Designing a nanobody against CusF

This site on the Cu/Ag efflux protein CusF, from Alcaligenaceae, poses a mixed chemical problem. Its strands place lysines and arginines beside hydrophobic side chains, while its loops carry acidic groups. A binder has to cover the greasy parts and compensate any polar group it takes out of water.

Target sequence: MMRTSAISAFFSFSLRCSAVMAAVAVPLAGVSQAAEPAVQAKASGEVRRVDAANGKVTIKHGAIPELELGAMTLVYRISPELIVLVKPGDNIRFTATRTDGQYWVIAID

Starting nanobody: QVQLVETGGGLVQPGGSLRLSCTASGFTGNFNVYTWYRQAPGKQRELVAVIDIGEDEPNYTDSVRGRFTISRDNTKNMVYLQMNSLKPEDTAVYYCNVWGSDSWGQGTQVTVSS

Structure prediction before any mutation:
Amino acid sequence: MMRTSAISAFFSFSLRCSAVMAAVAVPLAGVSQAAEPAVQAKASGEVRRVDAANGKVTIKHGAIPELELGAMTLVYRISPELIVLVKPGDNIRFTATRTDGQYWVIAID
Amino acid sequence: QVQLVETGGGLVQPGGSLRLSCTASGFTGNFNVYTWYRQAPGKQRELVAVIDIGEDEPNYTDSVRGRFTISRDNTKNMVYLQMNSLKPEDTAVYYCNVWGSDSWGQGTQVTVSS
């Protein structure tokens, strides 16, 4: 890793009165130390299966490019509060995300 | 650091078959979820298939359902993609991945053309 201390202007040169050399504290070119924000996407689809005991819902949907998903039928995780709002055969609008390697339904319209 | 190596790509005629393989290493446990993605020229990478050991069936993007089969070897960190009835639109670089990893391999090129 480069440690750049801005050490010293060359101070023998009295001709350069107008040079403003701010020793800027090194702006660290950040390796991203924060996780990227979770991508959220609105989508619509047909609920194909509900497994309330395991917190899962299976949804047939069109492409969701924000999540790198084509048209497919996919199992989503879902909270107990939301899963009671859906049943097989429903056509829903929902908000999806990918968190910790899993796809989640986080809102239902 | 998880390392992923995809193999089995190649040039094949429409209607042909290929079997892709993926080895995941650099992790001492087993992964629960294995995936295949693909990226065609000028297109966004897309999920093709996923297998989760907690599910009864794999999931597939609609464009490959019935033609592609994802499977895994439970005794090794290996996953496969059997691709049958290949079409020119299946031409892409194919990548495997495991959920919990943000590492990607080099991928393996599949070209469906005469």

All structures and binding outcomes here are computed predictions, not measurements. Numbering runs sequentially along each chain, without an antibody scheme. Each mutant makes one substitution in the current lead, the best design so far, and is compared with it.

What happens when the binder's CDR2 takes Glu55 to Ile? The glutamate forms a salt bridge with target Lys56 and lies against target Val75.

Result: The modelled interaction gets weaker. Ile55 only grazes target Arg49, and the lost charge pair is the likely cost.

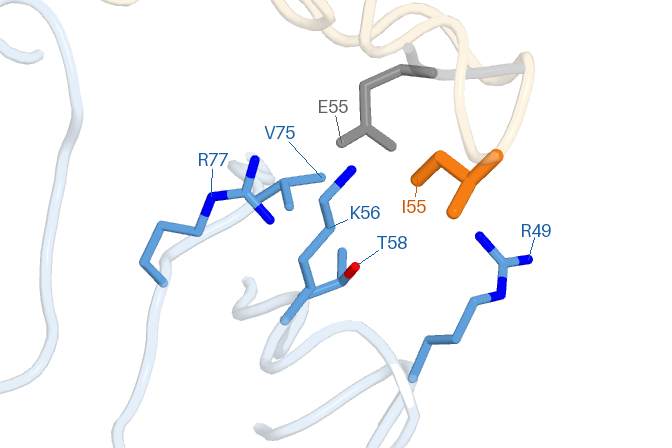
Glu55 to Ile, with the old side chain gray, the new one orange, and target residues including Arg49, Lys56 and Val75 blue. In every panel, a dashed line is a polar contact in that particular model; the text follows the consensus of the predictions, so the two can differ.

How does Trp99 to Gly in CDR3 fare? The tryptophan rests against target Gln102.

Result: This mutant underperforms in silico. The binder docks differently, with Gly99 brushing target Lys56 and Val75, so the ring may help position this version of the binder.

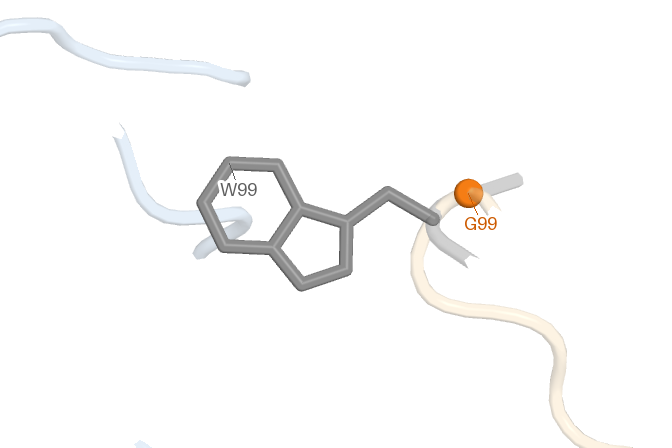
Trp99 to Gly, with the old binder overlaid on the new pose.

What does Gly54 to Asp do in CDR2? The glycine makes only marginal contact with target Lys56.

Result: The substitution is predicted to strengthen binding and enters the current lead. Asp54 also only grazes Lys56, so contacts do not explain the gain, though a polar group may suit this basic neighbourhood.

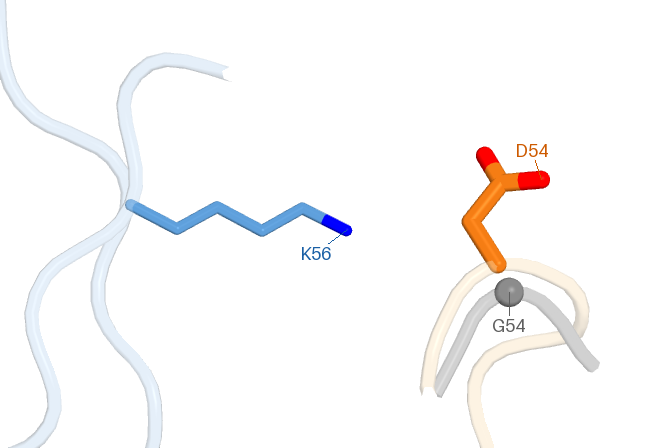
Gly54 to Asp beside target Lys56.

What follows from Trp99 to Ser? In the current lead, the tryptophan lies along target Asp100, Gly101 and Gln102 and hydrogen-bonds to the backbone of that aspartate.

Result: The mutant is expected to be a weaker binder. It sits differently, with the Ser99 backbone hydrogen-bonding to target Lys56, probably because the ring's hold on the target loop is gone.

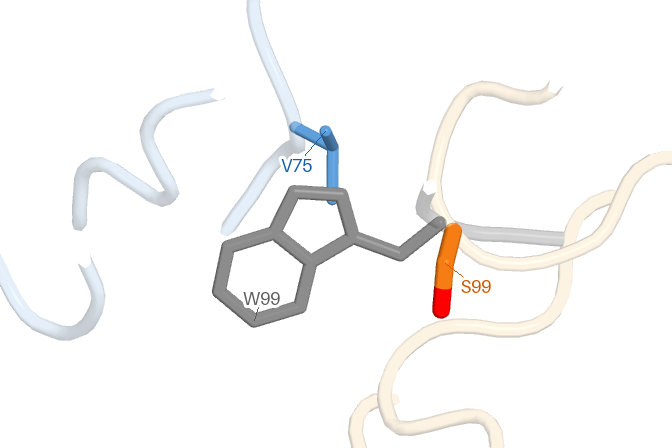
Trp99 to Ser near target Val75, with the old binder overlaid on the new pose.

And Trp99 to Thr, which puts a branched alcohol in place of the ring on that same target loop?

Result: It underperforms in silico. The binder again shifts, and the Thr99 backbone bonds to target Lys56. An extra methyl group apparently cannot stand in for the ring.

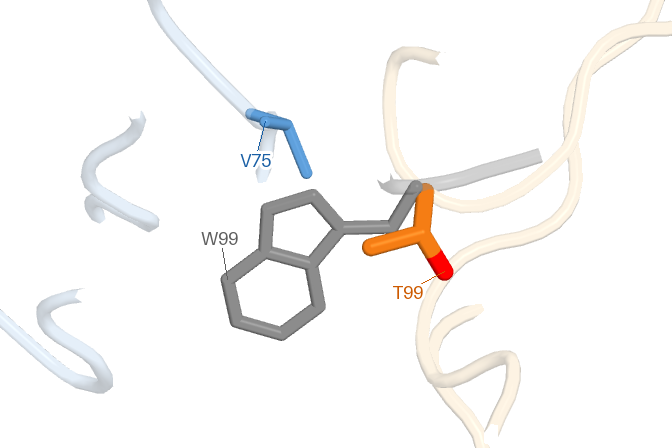
Trp99 to Thr near target Val75, with the old binder overlaid on the new pose.

What is the effect of Asp54 to Ala? This CDR2 aspartate lightly touches target Lys56.

Result: The modelled interaction gets weaker, and Asp54 stays. Alanine finds no lasting contact, consistent with a preference for a polar side chain here.

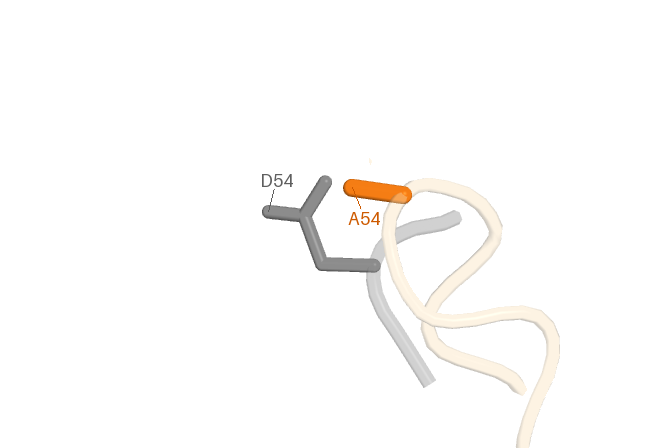
Asp54 to Ala, with the old binder overlaid on the new pose.

How does CDR3 respond to Gly100 to Leu? The binder's glycine shares a backbone-to-backbone hydrogen bond with target Asp100.

Result: The substitution is predicted to weaken binding greatly. In a changed orientation, Leu100 lies against target Val75 and Arg77, its backbone bonding to the arginine. The earlier arrangement may need glycine's small size or flexibility.

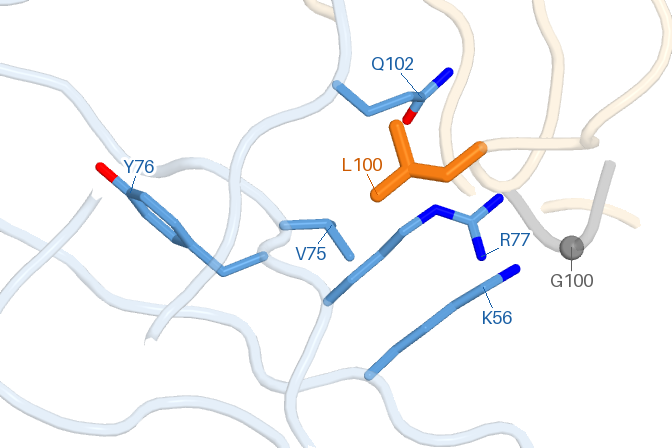
Gly100 to Leu near target Val75, Tyr76 and Arg77, with the old binder overlaid on the new pose.

What about Trp99 to Tyr? This exchanges the ring lying on target Asp100, Gly101 and Gln102 for another aromatic.

Result: The mutant is expected to be a much weaker binder. It relocates, with Tyr99 touching and hydrogen-bonding to target Asp51 and Lys56. Aromatic character alone seems insufficient to hold the target loop.

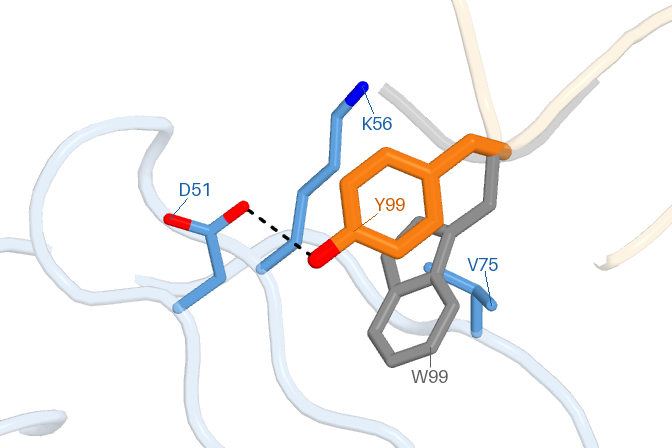
Trp99 to Tyr near target Asp51, Lys56 and Val75, with the old binder overlaid on the new pose.

What does Asp52 to Asn do in CDR2? The aspartate forms salt bridges with target Lys56 and Arg77.

Result: The mutant underperforms by a wide margin in silico and cannot be placed reliably on the target. A plausible reason is that asparagine gives up the charge and offers nothing in exchange.

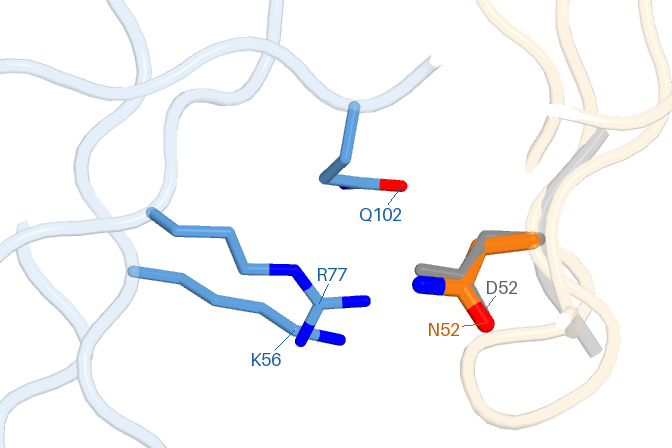
Asp52 to Asn, overlaid on the earlier pose, with target Lys56, Arg77 and Gln102.

How does Asp52 to Tyr compare? It replaces the same partner of target Lys56 and Arg77 with a neutral ring.

Result: The modelled interaction gets stronger, and Tyr52 joins Asp54 in the current lead. The tyrosine rests on target Val75 and Gln102, and both it and binder Asn59 now hydrogen-bond to the Val75 backbone. These gains appear to outweigh the lost salt bridges.

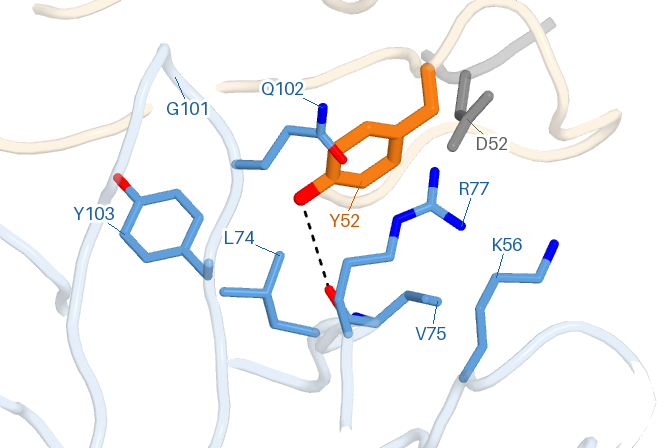
Asp52 to Tyr among target Lys56, Val75, Arg77 and Gln102.

What happens with Asn59 to Asp? This CDR2 asparagine lies against target Leu74 and bonds to the backbone of target Val75.

Result: The substitution is predicted to weaken binding sharply. Asp59 keeps both contacts, so they do not explain the drop. Partly burying a charge beside leucine may be costly.

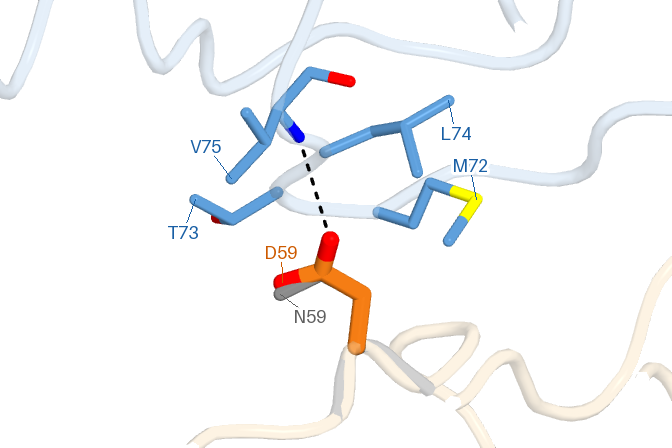
Asn59 to Asp beside target Met72, Thr73, Leu74 and Val75.

How does Asp54 to Gln fare? In the current lead, the aspartate forms a salt bridge with target Arg77.

Result: Predicted binding is essentially unchanged, and Asp54 is retained. Gln54 has no stable contact, but binder Glu57 gains a salt bridge with target Arg49, which may compensate.

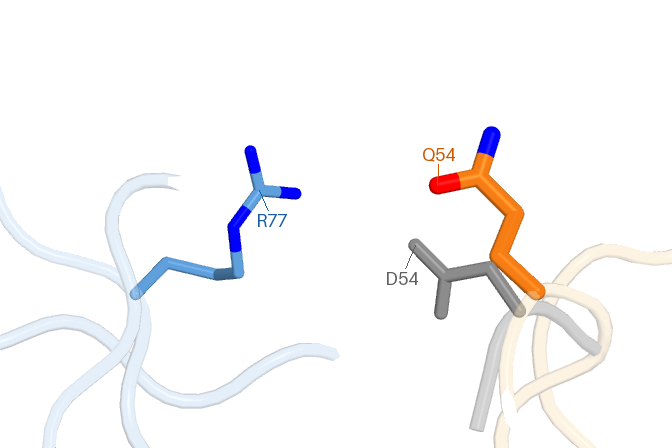
Asp54 to Gln beside target Arg77.

What does Trp99 to Ser do with Tyr52 present? The CDR3 tryptophan now leans on target Asp100.

Result: The mutant is expected to be a much stronger binder and becomes the current lead. Ser99 only skims target Asp100 and Gly101, but contacts shift elsewhere. The binder's Asp54 backbone bonds to target Lys56, its Glu55 meets target Val75, and its Asp62 pairs with target Lys60. Hydrogen bonds from binder Tyr37 to target Tyr103 and from binder Tyr52 to target Val75 disappear.

The same substitution underperforms in a design differing only at position 52. Perhaps, once Tyr52 steadies the binder, removing the bulky tryptophan lets CDR2 settle more favorably.

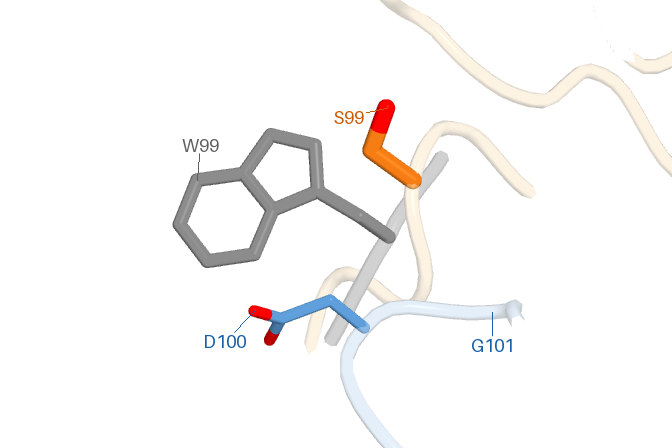
Trp99 to Ser beside target Asp100 and Gly101.

What follows from Tyr52 to Trp in CDR2? The tyrosine sits against target Gln102.

Result: The modelled interaction gets far weaker, and no dependable docking emerges. The double ring may be too large for this space.

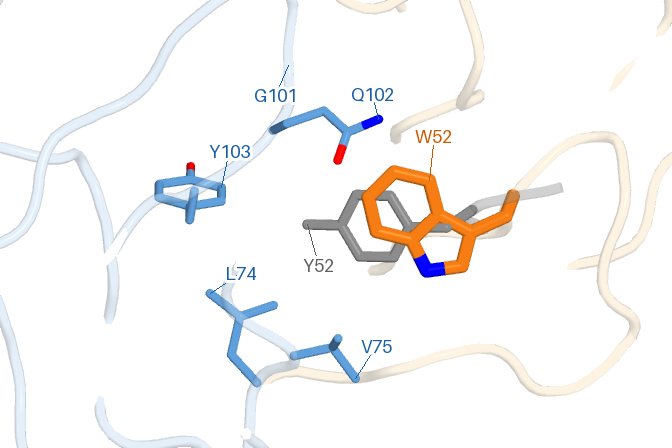
Tyr52 to Trp, overlaid on the earlier pose, with target Val75, Gln102 and Tyr103.

How does CDR1 respond to Val33 to Ser? The valine nestles against target Gly101 and Gln102.

Result: This mutant underperforms in silico. Ser33 hydrogen-bonds to the target Gly101 backbone, while binder Asp62 loses its salt bridge with target Lys60. Binder Arg65 also loses its like-charge approach to that lysine, but this relief and the new bond apparently do not repay the lost packing and charge pair.

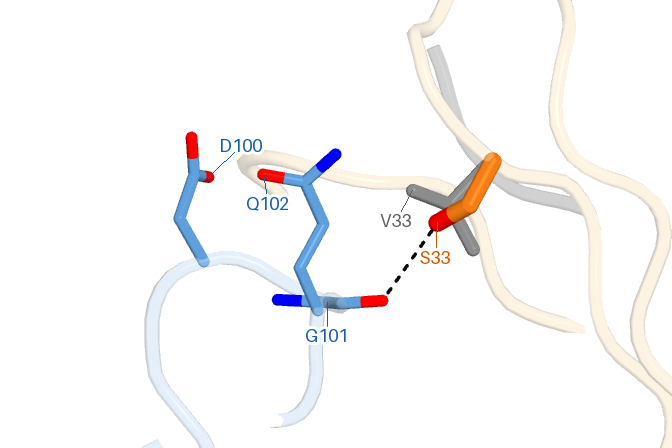
Val33 to Ser beside target Asp100, Gly101 and Gln102.

What is the effect of Tyr52 to Val, which trades the ring on target Gln102 for a short, branched side chain?

Result: It is predicted to weaken binding greatly. The binder reorients, with Val52 against target Thr73, suggesting that valine lacks the reach to replace tyrosine.

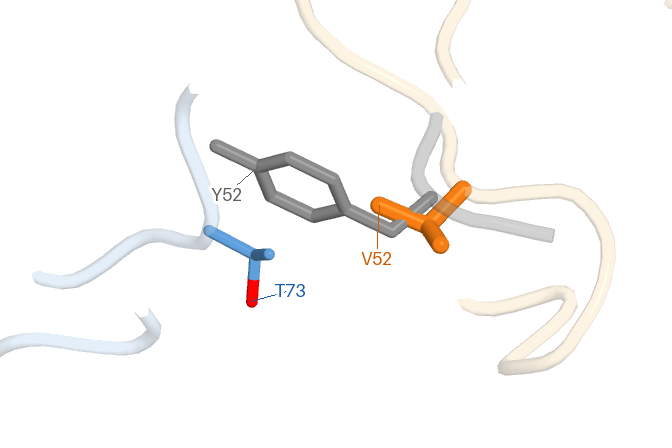
Tyr52 to Val near target Thr73, with the old binder overlaid on the new pose.

The best design overall carries Asp52 to Tyr, Gly54 to Asp and Trp99 to Ser. It is expected to be a much stronger binder than the starting nanobody, and its interface is modelled with confidence.

Final sequence: QVQLVETGGGLVQPGGSLRLSCTASGFTGNFNVYTWYRQAPGKQRELVAVIYIDEDEPNYTDSVRGRFTISRDNTKNMVYLQMNSLKPEDTAVYYCNVSGSDSWGQGTQVTVSS

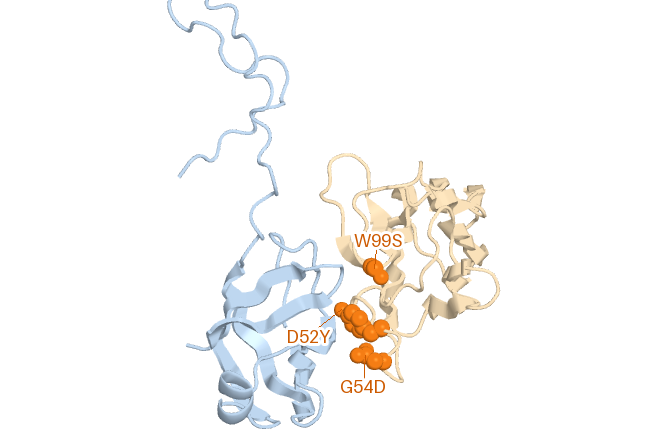
The final complex, with the target pale blue, the binder pale orange and the substituted side chains as orange spheres.

The predictions favor an interface carried largely by CDR2. Acidic side chains at binder positions 54 and 55 meet target Lys56, with Asp54 also reaching target Arg77, although glutamine is tolerated at 54. Tyrosine does best among the residues tried at 52, and neutral asparagine suits 59, beside target Leu74 and Val75. Binder Asp62 pairs with target Lys60, and hydrophobic Val33 in CDR1 covers target Gly101 and Gln102. Framework residues Gln44, Arg45 and Leu47 hold the target loop around Glu68, though no mutant tests them.

The predictions disfavor isoleucine at binder position 55, alanine at 54, aspartate at 59, serine at 33, leucine in place of Gly100, and asparagine, valine or tryptophan at 52. They also favor choosing positions 52 and 99 together: tryptophan does best at 99 alongside Asp52, whereas small serine does far better than tryptophan alongside Tyr52.